# Substitutions in an antibody Fv against ester cyclase

Target, ester cyclase: MQTEQNKALYRQFVEEVFNRGNTSAIDELVAPDFVEHEELPPGVPSGREGVKQLSIMLRSAFPDLKATIDDILAEGDKVAARMTWRGTHKGEFMGIPPTGKSVSVGVIDVVRFAGDKFVEHWGLMDNASMMQQLGAVPAPGMVEA

Starting Fv, numbered sequentially along each chain: VH: DVQLQESGPGLVKPSQSLSLTCTVTGYSITSGIAWNWIRQFPGNKLEWMGYILSNGGTNYNPSLKSRISITRDTSKNQFFLQLNSVTTEDTATYYCAILFFAYQYWGQGTLVTVSA VL: DIVLTQSPTIMSVSPGEKVTLTCSASSSIERGLLYWYQQKPGSSPKVWIYSASKLASGVPARFSGSGSGTSYSLTISSMEAEDAASYFCLQKLQLPLTFGGGTKLELK

A model of the two together, with the target as the first chain:
């Protein structure tokens, strides 16, 4: 029951925040003392405010962002999700101006819950594939003419 | 405490190459974002020259594409500018920078004079 | 290339006056992709306004940014001596990134 509730909360976060751009849902779903374990861009604050700023930046970069949960697992107080993020690069992303290119990248998140709130996050995005699709690095094994 | 600092020769002869180093402290050049070179000419005009991404990919201003190379040494947390075949029109203050929304970090700049 | 035009090149303003600096683009810039920088002599540029209208940290509330499409403005509601500097716009819609030519704002 708790694991199913945690999965439902995670699905709600993905839909409201990533897919709909509803940043007010972050105040409802993320604890004020939330801990991010992934390295943030320089100057971005930690905690819940950082989650808001990163989600705004991501939606600005990819206004049509669609995160699809491909697998979701829960055990104890944690949820792990394997996702595919798709979007069209129409705004600044990590200091890269819009390229107009469409991207499809894999993401793995692990989130810890306390009660009905997100309290910790670990994540990995396939950054090499992202950069390749944005035209910044040639595909592995590709020879340029 | 992210800091960027440019270094290199302040005087370069025409037709030679300009080479500069940006030394980064307080943040890894392999983490996150685009690392830029920008120059400012006498008279204050600014020109974006190009960037290198955290994974080594590059993009250059087309006006410089045949002359510019941006590279890095991740073990020293440094990235480099090389500009070939310089003329007196390349005299400028050269900056390395992070240009990320409100979170921007610029080096102090280094003047490079191209003169016989 | 998107060309950004700032005029006049120099503007002299008395303390307490309202200042409006303009940046015109050769083609439409989508919202949120226009930046303003302040630069004082001997220093590197500092981001002042990002995403057309959002103030960078530590920027006084007398500053504001506005505009859309091809026309953008930086406004100072009441000129102060510390606001004397050069101001540049930058577009981040497409590569190459391009700066305006700048406006030097002087205290009269």
């Amino acid at each position: 029951m708790q694991t199913e509730q945690n999965k439902a909360l995670y699905r709600q976060f993905v839909e409201e925040v990533f897919n709909r751009g509803n940043t007010s849902a972050i105040d409802e779903l993320v604890a004020p003392d939330f801990v991010e374990h992934e390295e943030l861009p320089p100057g971005v604050p930690s905690g819940r405010e950082g989650v808001k700023q990163l989600s705004i930046m991501l939606r600005s970069a990819f206004p049509d962002l669609k995160a699809t949960i491909d697998d979701i697992l829960a055990e104890g107080d944690k949820v792990a999700a394997r996702m595919t993020w798709r979007g069209t690069h129409k705004g600044e992303f990590m200091g890269i101006p819009p390229t107009g290119k469409s991207v499809s990248v894999g993401v793995i998140d692990v989130v810890r819950f306390a009660g009905d709130k997100f309290v910790e996050h670990w994540g990995l995005m396939d950054n090499a594939s992202m950069m390749q699709q944005l035209g910044a690095v040639p595909a592995p094994g590709m020879v340029e003419a | 405490d992210v800091q960027l600092q440019e270094s290199g020769p302040g005087l370069v002869k025409p037709s030679q190459s300009l080479s500069l180093t940006c030394t980064v402290t307080g943040y890894s050049i392999t983490s996150g974002i685009a690392w830029n070179w920008i120059r400012q000419f006498p008279g204050n005009k600014l020109e974006w020259m190009g960037y290198i991404l955290s994974n080594g990919g590059t993009n250059y201003n087309p006006s410089l594409k045949s002359r510019i190379s941006i590279t890095r040494d991740t073990s020293k947390n440094q990235f480099f500018l090389q500009l070939n075949s310089v003329t007196t029109e390349d005299t400028a203050t050269y900056y390395c920078a992070i240009l990320f929304f409100a979170y921007q970090y610029w080096g102090q700049g280094t003047l490079v004079t191209v003169s016989a | 290339d998107i060309v950004l035009t700032q005029s006049p090149t120099i503007m002299s303003v008395s303390p307490g006056e309202k200042v409006t600096l303009t940046c015109s683009a050769s083609s439409s810039i989508e919202r949120g992709l226009l930046y303003w920088y302040q630069q004082k002599p001997g220093s590197s540029p500092k981001v002042w306004i990002y995403s057309a209208s959002k103030l960078a940290s530590g920027v006084p509330a007398r500053f504001s940014g506005s505009g859309s499409g091809t026309s953008y403005s930086l406004t100072i509601s009441s000129m102060e001596a510390e606001d004397a500097a050069s101001y540049f716009c930058l577009q981040k819609l497409q590569l190459p990134l391009t700066f305006g030519g700048g406006t030097k704002l002087e205290l009269k």

All structures and binding outcomes here were computed, and none was measured.

## Round 1: VH tyrosine 105 to isoleucine, VL leucine 93 to glutamine

The pair scored below the starting design, which remained the template. VH Tyr105 in CDR-H3 had packed against target Pro42, which isoleucine only grazed. Aromatic rings stack well on proline, so that loss was the likelier cause. VL position 93 stayed at the fringe of target Pro97 and Pro98.

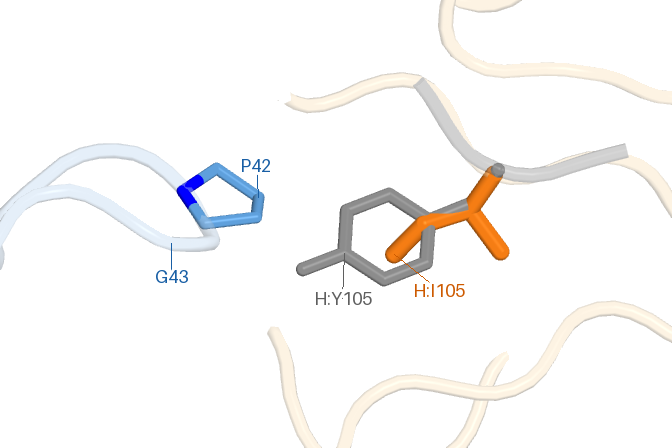
VH tyrosine 105 to isoleucine near target Pro42 and Gly43, with the old side chain gray, the new one orange and target residues blue. Dashes in these pictures mark polar contacts in a single prediction; some don't hold up in repeat predictions, and the text doesn't count them.

## Round 2: VH tyrosine 103 to histidine, VL leucine 95 to lysine

The predicted effect was strongly negative, and no reliable pose emerged. VH Tyr103 had covered target Pro42, Gly43, Val44 and Met57 and hydrogen-bonded to Gln53, while VL Leu95 lay against target Pro97. Both replacements were more polar, probably a poor match for these largely nonpolar surfaces.

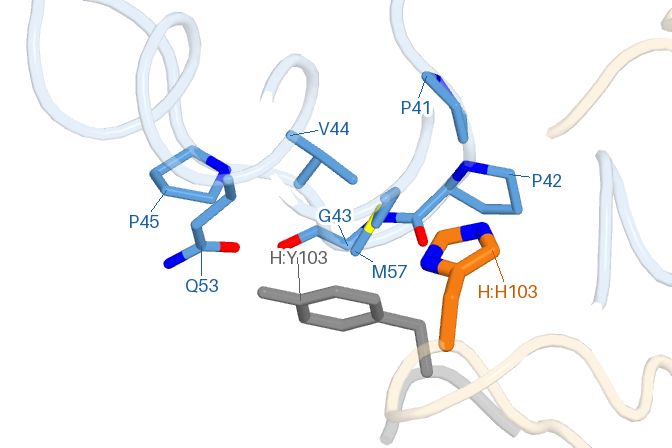
VH tyrosine 103 to histidine, overlaid on the template's pose, with target Pro41 to Pro45, Gln53 and Met57.

## Round 3: VH glycine 32 to valine, VH phenylalanine 100 to tyrosine

This variant ranked better and became the template. VH Phe100 had contacted target Pro41, Met57 and Met94. Tyrosine kept both methionines, gave up Pro41, reached Glu92 and Phe93, and hydrogen-bonded to the Met94 backbone. In CDR-H1, VH Val32 packed against target Met94 and Asn127, where glycine had offered little. Either substitution could have helped.

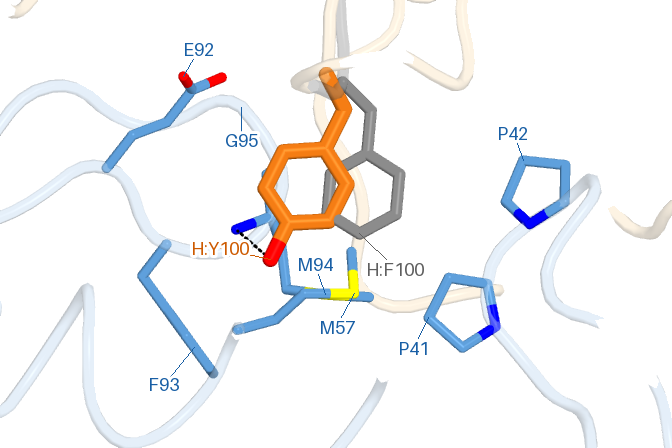
VH phenylalanine 100 to tyrosine among target Pro41, Pro42, Met57 and Glu92 to Gly95.

## Round 4: VH alanine 34 to threonine, VH tyrosine 103 to lysine, VH tyrosine 105 to phenylalanine

Predicted affinity fell sharply, and the complex could not be placed with confidence. Lysine removed the ring covering target Val44 and Met57, and phenylalanine lacked the hydroxyl of VH Tyr105, which in this template bonded to the target Gly43 backbone. Threonine may also have crowded the backbone pairing of VH Ala34 with target Met94.

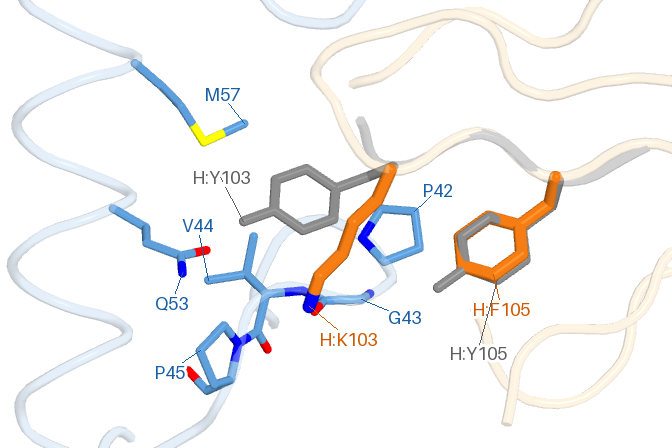
VH tyrosine 103 to lysine and tyrosine 105 to phenylalanine, overlaid on the template's pose, with target Pro42 to Pro45, Gln53 and Met57.

## Round 5: VH valine 32 to tryptophan, VH tyrosine 103 to phenylalanine

Together these were expected to reduce affinity, and neither was kept. VH Trp32 reached beyond valine's contacts to target Phe93, Met130 and Met131. VH Phe103 retained tyrosine's packing and added target Pro42, but lost the hydrogen bond to Gln53. Touching more of the target was evidently not enough.

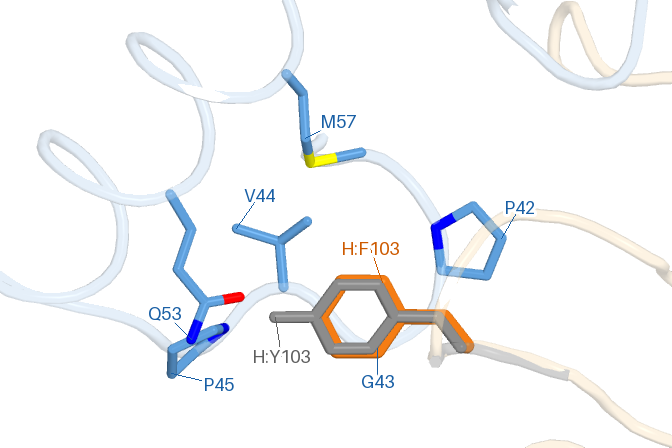
VH tyrosine 103 to phenylalanine beside target Pro42 to Pro45, Gln53 and Met57.

## Round 6: VH alanine 34 to glycine, VH leucine 53 to tryptophan, VL lysine 92 to serine

The design ranked far worse and had no dependable pose. Serine could not replace the salt bridge from VL Lys92 to target Glu92. Glycine may have loosened VH position 34 beside target Gly95, and tryptophan may have been too bulky where VH Leu53 met target Ile96.

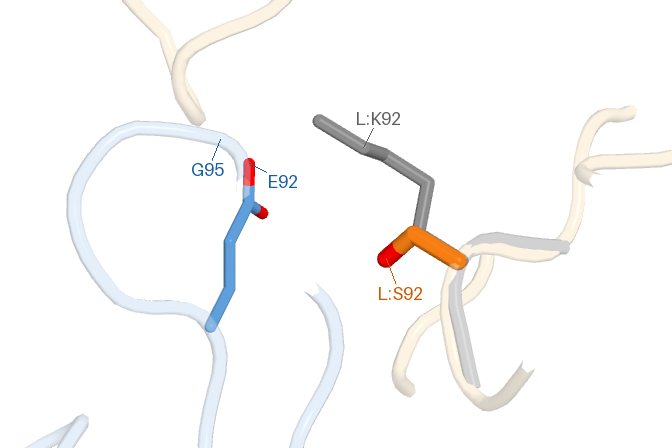
VL lysine 92 to serine, overlaid on the template's pose, with target Glu92 and Gly95.

## Round 7: VH serine 31 to aspartate, VH phenylalanine 101 to leucine, VL leucine 33 to phenylalanine

These scored far below the template, leaving the binding mode uncertain. VH Ser31 had hydrogen-bonded to target Glu39, so aspartate plausibly brought like charges together. The other substitutions removed the VH Phe101 ring from target Met57 and Glu92 and enlarged the VL side chain against target Pro98.

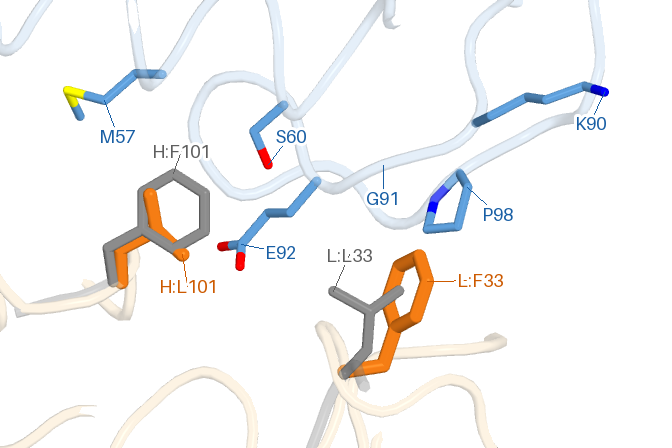
VL leucine 33 to phenylalanine and VH phenylalanine 101 to leucine, overlaid on the template's pose, with target Met57, Ser60, Lys90 to Glu92 and Pro98.

## Round 8: VH tyrosine 103 to phenylalanine, VL arginine 31 to glycine

This combination was expected to enhance affinity, and both substitutions were carried forward. VH Phe103 again lost the target Gln53 bond and added Pro42. VL Arg31 had packed against target Lys90 and bonded to its backbone. Glycine made no lasting contact, but may have relieved repulsion between the two positive charges. The result also cast suspicion on VH Trp32 in round 5, though neither round tested VH Phe103 alone.

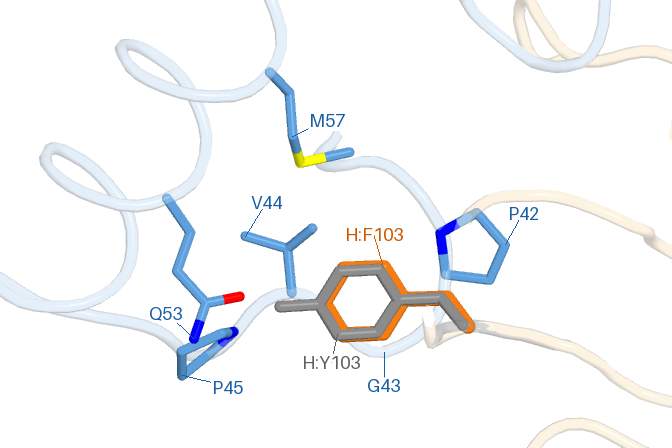
VH tyrosine 103 to phenylalanine with target Pro42 to Pro45, Gln53 and Met57.

## Round 9: VH valine 32 to glycine, VH asparagine 59 to glutamate, VL leucine 93 to tyrosine

The predicted effect was positive, giving a new template. VL Tyr93 packed against target Pro98, which leucine had only brushed, plausibly another favorable pairing of an aromatic ring with proline. Restoring VH Gly32 gave up valine's packing on target Met94 and Asn127, while VH position 59 had no stable target contact before or after. Elsewhere, VH Tyr51 gained target Pro97 and VH Tyr100 gained target Pro41. No substitution could be credited alone.

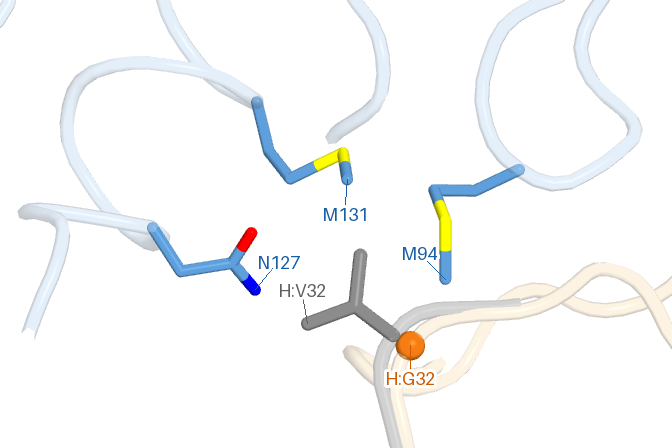
VH valine 32 to glycine near target Met94, Asn127 and Met131.

## Round 10: VH leucine 53 to tyrosine, VH leucine 99 to alanine

The variant ranked worse and was dropped. VH Tyr53 met target Ile96 and Ala136 as leucine had, and VH position 99 remained marginal, so local contacts explained little. However, VH Tyr100 lost its packing on target Glu92 and traded its backbone partner Met94 for Pro42, suggesting that CDR-H3 had shifted.

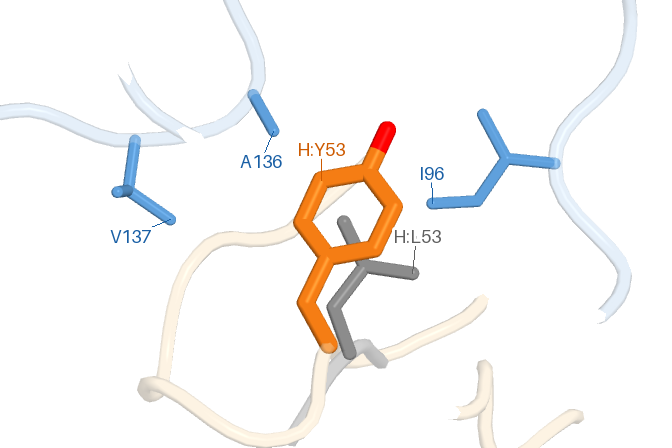
VH leucine 53 to tyrosine beside target Ile96, Ala136 and Val137.

## Round 11: VH tyrosine 105 to valine, VL leucine 33 to asparagine

A large reduction in affinity was predicted. Valine lost hold of target Pro42, echoing round 1, and asparagine only skimmed target Glu92 and Pro98, where VL Leu33 had packed. The disturbance extended to CDR-H1, where VH Tyr27 and Ala34 lost their hydrogen bonds to the backbones of target Leu40 and Met94, respectively.

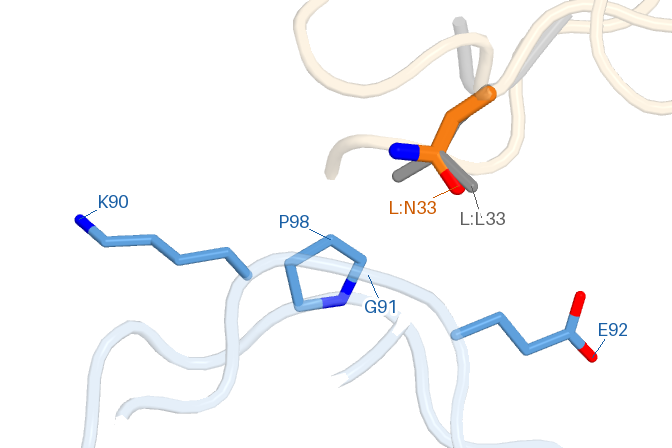
VL leucine 33 to asparagine near target Lys90 to Glu92 and Pro98.

## Round 12: VH phenylalanine 101 to proline, VH phenylalanine 103 to isoleucine

This pair scored far below the template. Both rings had rested on Met57 in a target helix, and neither replacement reached it. VH Ile103 also lost target Val44, and VH Tyr100 lost its bond to target Met94. Methionine packs well against aromatic rings, so uncovering it was probably costly.

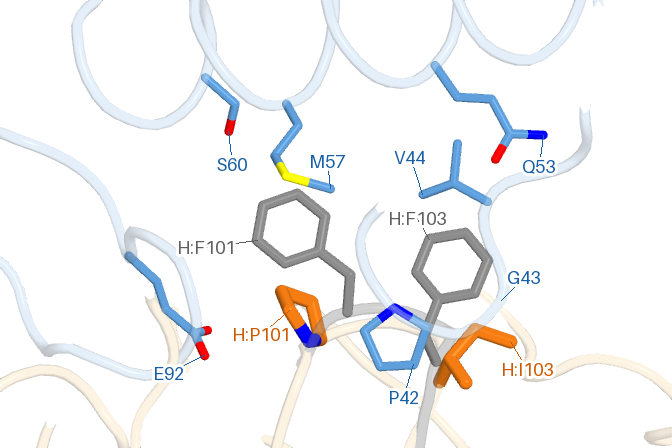
VH phenylalanine 103 to isoleucine and phenylalanine 101 to proline, with target Pro42 to Val44, Gln53, Met57, Ser60 and Glu92.

## Round 13: VH isoleucine 33 to proline, VH asparagine 55 to isoleucine, VH tyrosine 100 to glycine

The three together ranked far worse. Glycine erased nearly all of VH Tyr100's broad contact, including its hydrogen bond, probably the greatest loss. VH Pro33 kept target Pro42 but lost Met94. VH Ile55 touched target Met131, giving up asparagine's bond to the Ala136 backbone and its packing on Pro138.

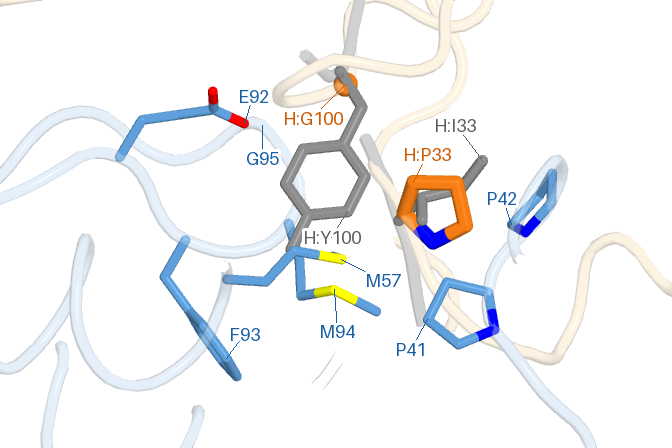
VH tyrosine 100 to glycine and isoleucine 33 to proline, with target Pro41, Pro42, Met57 and Glu92 to Gly95.

## Round 14: VH tyrosine 51 to glutamate, VL lysine 92 to asparagine

The computed effect was strongly negative, with no trustworthy pose. Glutamate put a charge where VH Tyr51 had packed against target Pro97. As in round 6, the charge that paired with target Glu92 was removed, again alongside another change.

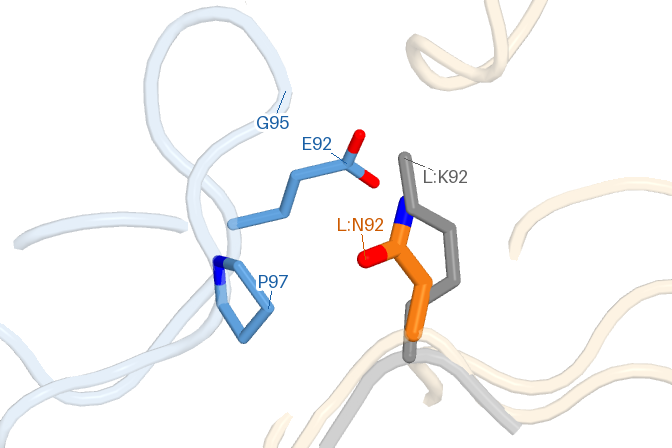
VL lysine 92 to asparagine, overlaid on the template's pose, with target Glu92, Gly95 and Pro97.

## Round 15: VH leucine 99 to phenylalanine, VH phenylalanine 101 to proline

These were expected to reduce affinity greatly. VH Phe99 made no more contact than leucine had, while VH Pro101 again lost target Met57. As in round 12, VH Tyr100 lost its packing on target Glu92 and its bond to Met94, suggesting that proline distorted CDR-H3.

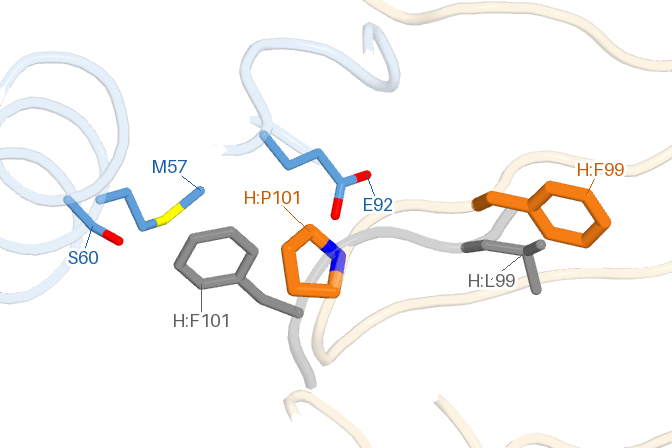
VH phenylalanine 101 to proline and leucine 99 to phenylalanine near target Met57, Ser60 and Glu92.

## The resulting design and the target's preferences

The round 9 design was the best overall and ranked far better than the start, with a confidently predicted interface. It carried VH Glu59, Tyr100 and Phe103, and VL Gly31 and Tyr93.

Final Fv: VH: DVQLQESGPGLVKPSQSLSLTCTVTGYSITSGIAWNWIRQFPGNKLEWMGYILSNGGTEYNPSLKSRISITRDTSKNQFFLQLNSVTTEDTATYYCAILYFAFQYWGQGTLVTVSA VL: DIVLTQSPTIMSVSPGEKVTLTCSASSSIEGGLLYWYQQKPGSSPKVWIYSASKLASGVPARFSGSGSGTSYSLTISSMEAEDAASYFCLQKYQLPLTFGGGTKLELK

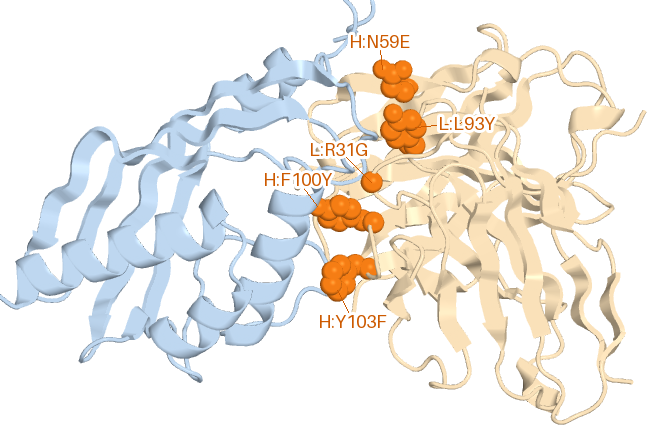
The final complex, with the target pale blue, the Fv pale orange and side chains differing from the start as orange spheres.

The predictions favored an aromatic CDR-H3: VH Tyr100 bonded to the target Met94 backbone, VH Phe101 and Phe103 joining it on target Met57, and VH Tyr105 on target Pro42. In CDR-H1, the best design kept VH Tyr27 and Ser31 at target Glu39 and a small VH Ala34 paired with the target Met94 backbone. It covered target Ile96 to Pro98 with leucines at VH 53, VL 33 and VL 95 and tyrosines at VH 51 and VL 93. Target Glu92 was met by a positive VL Lys92 and a hydrogen bond from VL Tyr35.

Since substitutions always came in groups, single-position lessons are inferences. The predictions disfavored losing the CDR-H3 rings, putting proline at VH 101, adding great bulk at VH 32 or 53, bringing acid near target Glu39, placing polar side chains on the target's prolines, and giving up the salt bridge to target Glu92.